Side-chain replacements in a minibinder for the p190 RhoGAP FF domain

The binder covers a short loop and the neighbouring helical surface on the FF domain of Drosophila melanogaster Rho GTPase-activating protein 190. The patch mixes leucine and tryptophan with polar side chains and exposed backbone.

Target sequence: YQESAKSRKELLDTRSEAVTRLIRNQITDYHVLWSQGSKMLSQYREWNEFLNIFGHEAGQKLFRRHMKK

Starting binder, 91 residues: SEEVSEAERERNERVLKALKKRLRRVIRAVKKMPMSKKDRKRADAKIAVIKMYIAEFDASSPDGAQKAKSLKSDIEQLIKFAKKANAAAQQ

Folding the sequences together gives this model.
């Protein structure tokens, strides 16, 4: 319950940091749309694994955060 | 690649038809919004990209439903961009 939630949160944080770095390195144009960004990122195992574990909405949230800059 | 059921294909077609209709309304609204020439060019580029992905859309594809959700998100990004560009032009 609480220990399981803490462990899942730690996994999310760790994988989110890695995916955030991936997005920063690969998406340098802040005007790309989600469909464009997700298509480019889909070639990376790290991205696909993140989506499989945490869902498309979690990945999109990280993308939107990057694009706010 | 594997294809989806006939029922799922028909649902994806209906969703796409709704997205096309929404995009037409959004384009008309964006045309009426004052914005800088630079922002207008960016809005037009986003519209062109969305039109391209709509043209590419395959309702029979196993990822058809997910791609339709992505198109919806693209249209929302266009709307948000246009509103922000309009607000900037009014300052």
């Amino acid at each position: 319950y609480q220990e399981s939630a803490k462990s899942r949160k730690e996994l999310l944080d760790t994988r989110s940091e890695a995916v955030t770095r991936l997005i920063r390195n690969q998406i340098t144009d802040y005007h790309v749309l989600w469909s464009q960004g997700s298509k480019m990122l889909s070639q990376y195992r790290e991205w696909n694994e993140f989506l499989n574990i945490f869902g498309h909405e979690a990945g999109q949230k990280l993308f939107r955060r990057h694009m706010k800059k | 690649s594997e294809e989806v059921s006939e029922a799922e294909r028909e649902r994806n077609e209906r969703v796409l038809k709704a997205l096309k209709k929404r995009l037409r309304r959004v384009i008309r609204a964006v045309k009426k919004m004052p914005m800088s020439k630079k922002d207008r060019k960016r809005a037009d580029a986003k519209i062109a990209v969305i039109k391209m992905y709509i043209a590419e859309f395959d309702a029979s594809s196993p990822d058809g439903a997910q791609k339709a959700k992505s198109l919806k998100s693209d249209i929302e990004q266009l709307i948000k961009f246009a509103k922000k560009a309009n607000a900037a032009a009014q300052q």

The binder's second helix lies against target H31, L33, S35, Q36 and K39, while its third meets target L33, W34, S35, H56 and Q60. All structures and binding outcomes here come from computation, with nothing measured at the bench.

1. With S70D, the binder is predicted to bind the target more avidly. Serine at this third-helix position hydrogen-bonds to target W34. Aspartate keeps that bond and also rests against the tryptophan, so a snugger fit and a charged acceptor may explain the gain. S70D is carried forward.

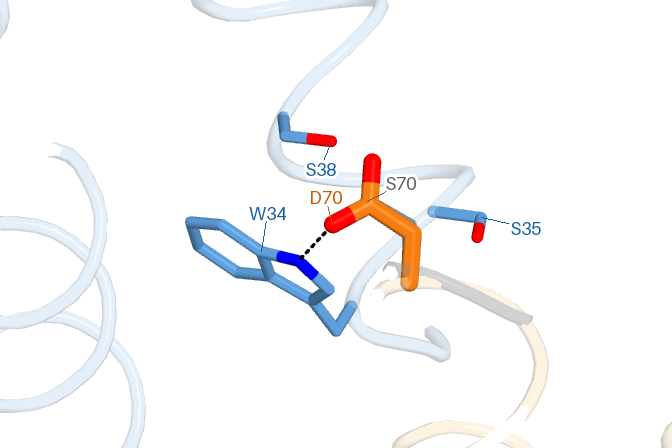
S70D, with the old side chain in gray, the new one in orange, and target W34, S35 and S38 in blue. Only one of the repeated predictions is pictured each time, with dashes for its possible hydrogen bonds; a bond that most other predictions lack is treated as absent in the text.

2. Against the best design so far, V49H loses on predicted binding. The second-helix valine sits against target L33 and Q36. Histidine touches both and adds hydrogen bonds to target S35 and Q36, while binder Q66 and D70 gain bonds to target H56. However, binder Y53 loses contact with Q36, suggesting that the larger ring disturbs its neighbour. Valine stays.

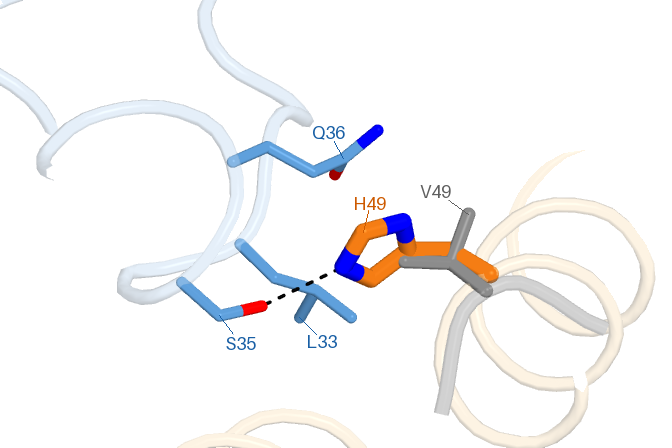
V49H beside target L33, S35 and Q36.

3. The computed verdict on V49Y is probably reduced binding. Tyrosine covers target L33 and Q36 as valine does, and hydrogen bonds appear elsewhere, but binder Y53 again leaves Q36 and binder D74 loses its packing against target S35. Crowding is a plausible cause, and valine is kept.

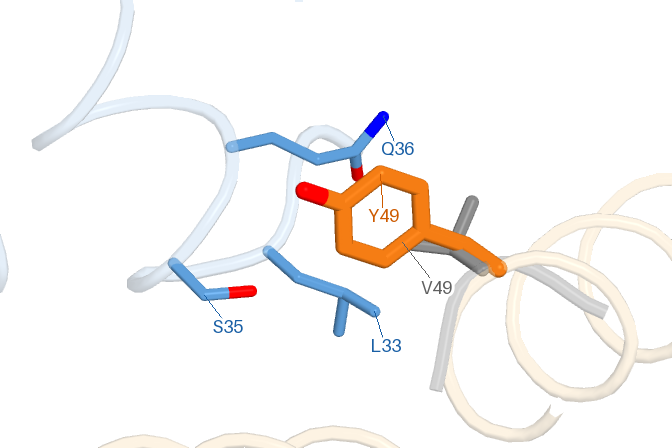
V49Y with target L33, S35 and Q36.

4. In the model, D70L renders the binder far less sticky toward the target. Leucine cannot make aspartate's hydrogen bond to target W34, which may be the trouble, but the variant cannot be placed reliably enough to inspect its contacts. Aspartate stays.

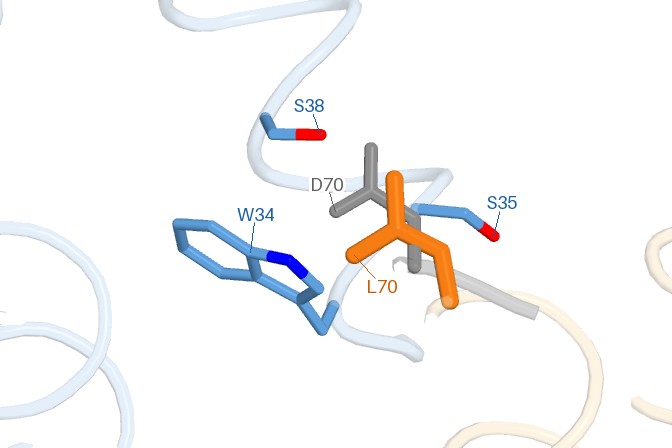
D70L and target W34, S35 and S38.

5. Taken alone, the K46S variant is expected to bind less tightly than the best design so far. From the second helix, lysine lies against target L33 and hydrogen-bonds to the backbone of target H31. Serine still touches L33 but loses the bond, presumably for lack of reach. New contacts elsewhere, including binder R42 with target Y30, apparently do not compensate, and lysine is retained.

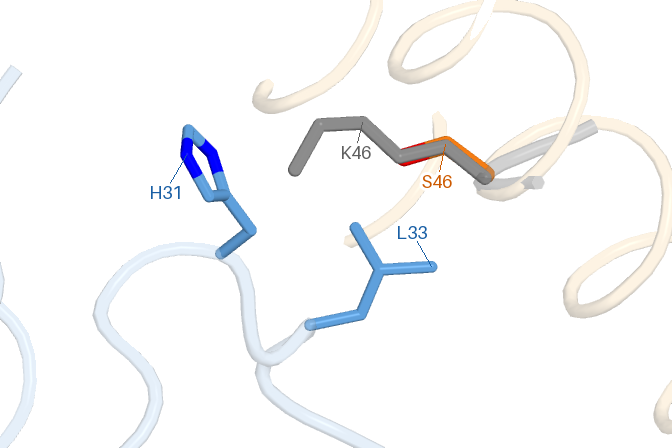
K46S beside target H31 and L33.

6. With D70I, the binder is predicted to bind less avidly. Isoleucine nestles against target W34 and S35 but gives up the hydrogen bond to W34. Nonpolar contact seems a poor trade for a partner to the indole NH, and the replacement is dropped.

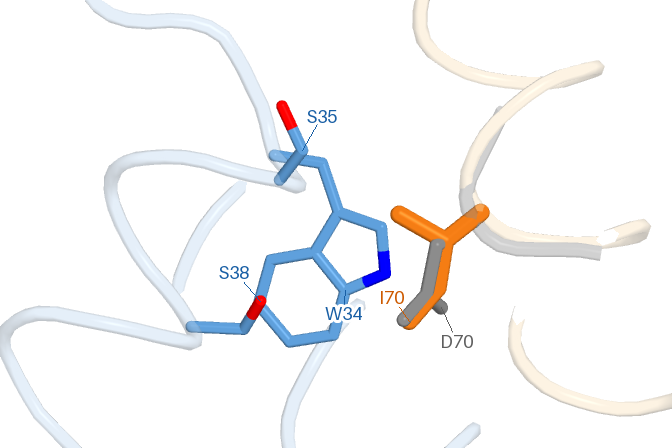
D70I with target W34, S35 and S38.

7. Against the best design so far, E13L+K46M+D70S+F81Y loses heavily on predicted binding. Binder position 13 has no lasting target contact before or after. Methionine touches target H31 and L33 without lysine's backbone bond, serine keeps the bond to target W34 but loses the packing, and tyrosine leans on H31, which phenylalanine only grazes. Binder R42 also shifts its bond to the H31 backbone and gains a salt bridge with target D29. Earlier steps make positions 46 and 70 suspects, but the blame cannot be separated. The whole set is dropped.

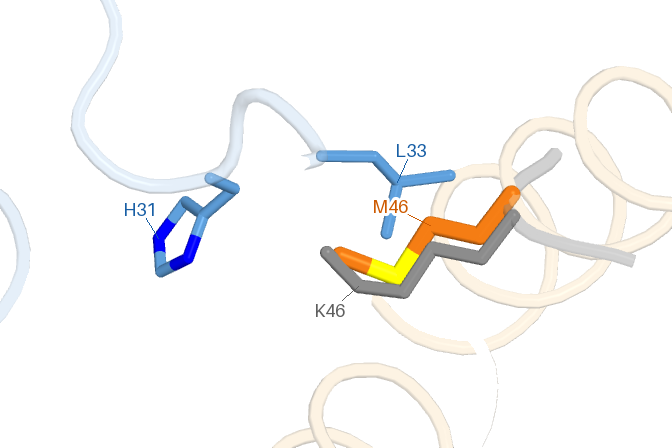
K46M beside target H31 and L33.

8. The computed verdict on K46M+V49F+Y53S+I54M is greatly reduced binding. No dependable arrangement of the complex emerges. The set removes lysine's bond to the target H31 backbone, adds bulk beside target L33, and takes away the ring that covers target S35 and Q36, while binder I54 has no regular target contact to lose. Any of these changes could contribute, and none is kept.

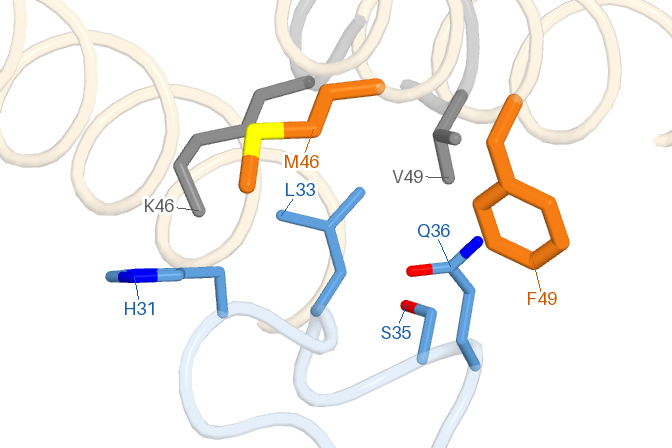
V49F+K46M with target H31, L33, S35 and Q36.

9. D74L renders the modelled binder much less sticky toward the target. This third-helix aspartate fits against target L33 and S35 and hydrogen-bonds to the backbone of W34 and S35, as well as to the S35 side chain. A carboxylate suits the free backbone NH groups at the start of a helix. Leucine offers them nothing, which may be why its placement on the target is uncertain. Aspartate stays.

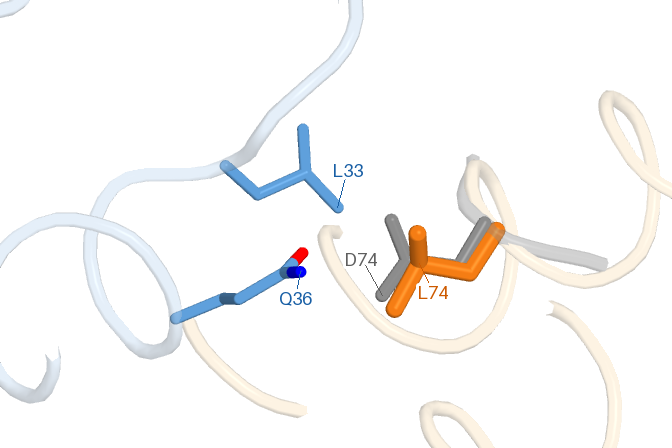
D74L, with the old binder laid onto the new pose and target L33 and Q36 drawn.

10. Taken alone, the Y53F variant is expected to bind more tightly than the best design so far. Tyrosine, on the second helix, currently rests on target S35 and Q36. Phenylalanine keeps both and recovers the contact with target K39 seen in the starting design. Losing the hydroxyl may let the ring settle against the lysine's hydrocarbon stem. Y53F is carried forward with S70D.

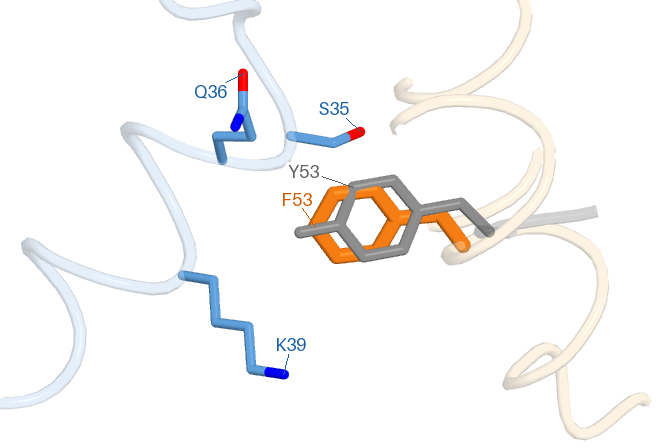
Y53F beside target S35, Q36 and K39.

11. With R42Y, the binder is predicted to bind far less avidly. The second-helix arginine touches target H31 and hydrogen-bonds to it. With tyrosine, the binder sits differently, and the ring meets target R21, L22 and N25 instead. Arginine may help set the orientation in this particular sequence, and the replacement is not adopted.

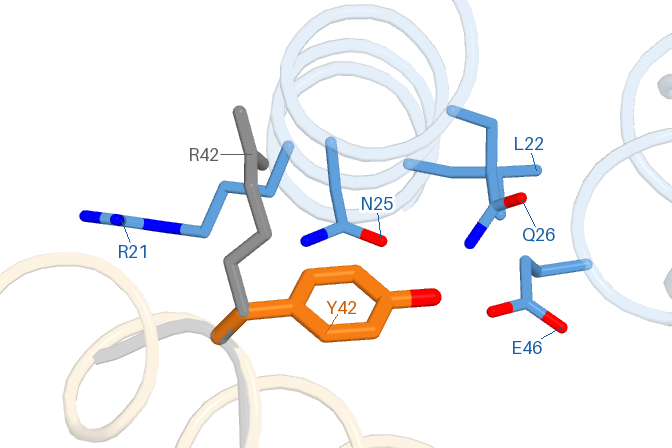
R42Y, with the old binder laid onto the new pose and target R21, L22, N25, Q26 and E46 drawn.

12. Against the best design so far, which now contains F53, K46S again loses on predicted binding. Contact with target L33 survives, but the bond to the H31 backbone goes. Binder Q77 gains a bond to the target V32 backbone and binder F81 settles on H31, seemingly without making up the loss. Lysine stays.

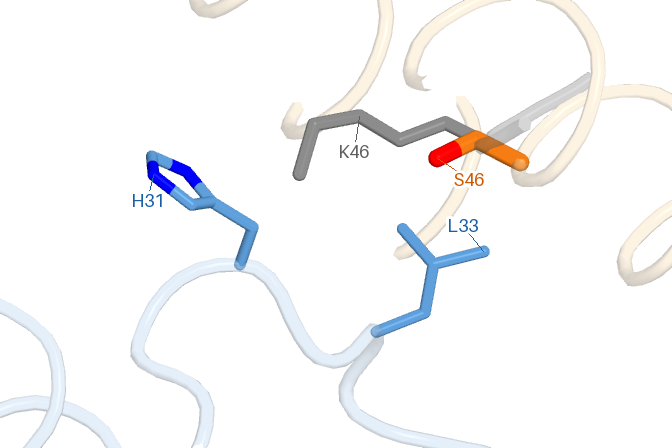
K46S with target H31 and L33.

13. The computed verdict on V49T is essentially unchanged binding. Threonine touches target L33 and Q36 just as valine does, and binder F81 gains contact with target H31. Both side chains are small and branched, so shape may matter more here than polarity. Valine is kept.

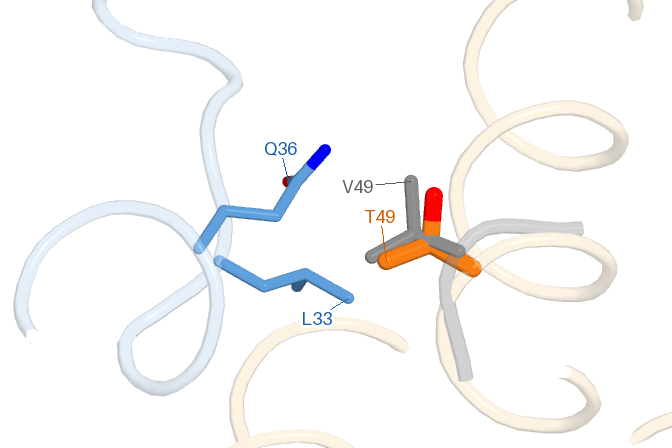
V49T beside target L33 and Q36.

14. D70I, now tried alongside F53, renders the modelled binder far less sticky toward the target. Isoleucine again cannot supply the hydrogen bond to target W34, and this time no reliable complex is found. The contacts do not explain why the loss exceeds that in step 6. Aspartate stays.

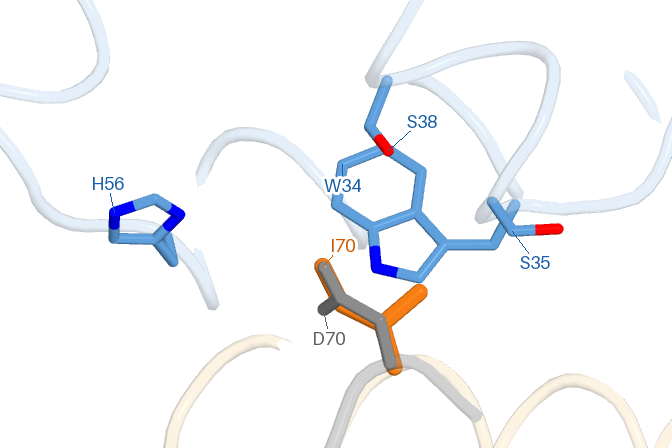
D70I with target W34, S35, S38 and H56.

15. Taken as a whole, the R28K+R42Y+A45K+S61K variant is expected to bind more tightly than the best design so far. Binder Y42 rests against target H31 at the original site, without arginine's hydrogen bond. Binder positions 28 (first helix), 45 (second helix) and 61 (a loop) make no persistent target contact before or after. Since R42Y alone fares so badly, the accompanying lysines seem to change its effect, but the contacts do not show how, and no single replacement earns the credit. All four are kept.

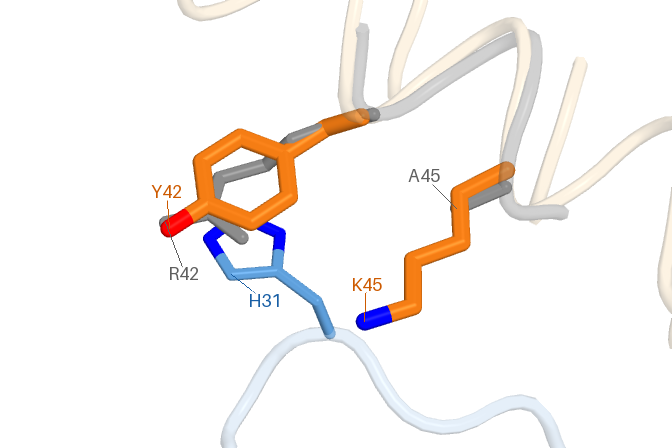
R42Y+A45K with target H31.

The best design overall is the one from step 15, carrying R28K+R42Y+A45K+Y53F+S61K+S70D. It is predicted to bind far better than the starting design, with moderate confidence in the modelled interface.

Final sequence: SEEVSEAERERNERVLKALKKRLRRVIKAVKKMPMSKKDRKYADKKIAVIKMFIAEFDASKPDGAQKAKDLKSDIEQLIKFAKKANAAAQQ

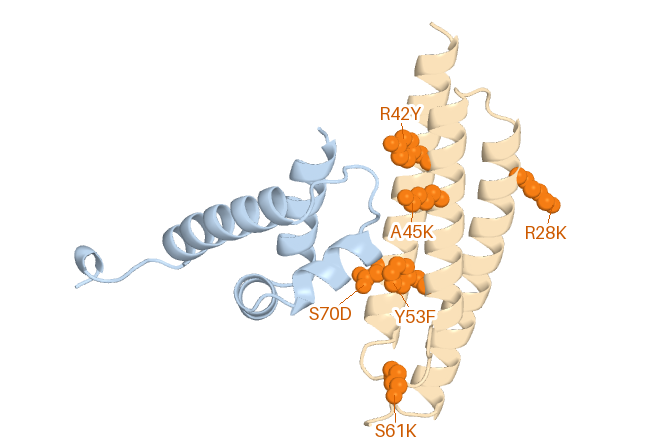
The whole final complex, with the target in pale blue, the binder in pale orange, and side chains that differ from the start as orange spheres.

So what does this target want? The predictions favor a binder that packs around target L33 and hydrogen-bonds to the nearby backbone. On the binder's third helix, that means aspartate at 70 for target W34 and aspartate at 74 for the W34 and S35 backbone. On the second helix, they favor lysine at 46 to reach the target H31 backbone, a compact valine or threonine at 49, and phenylalanine at 53 across target S35, Q36 and K39. Binder I50, Q66, S73, Q77 and F81 complete the interface, though none is varied on its own.

The predictions argue against leucine or isoleucine at 70, leucine at 74, serine at 46, and histidine or probably tyrosine at 49, even where new hydrogen bonds appear. At binder position 42, facing target H31, they favor tyrosine only in the company of the lysines at 28, 45 and 61, so avoid making that replacement alone.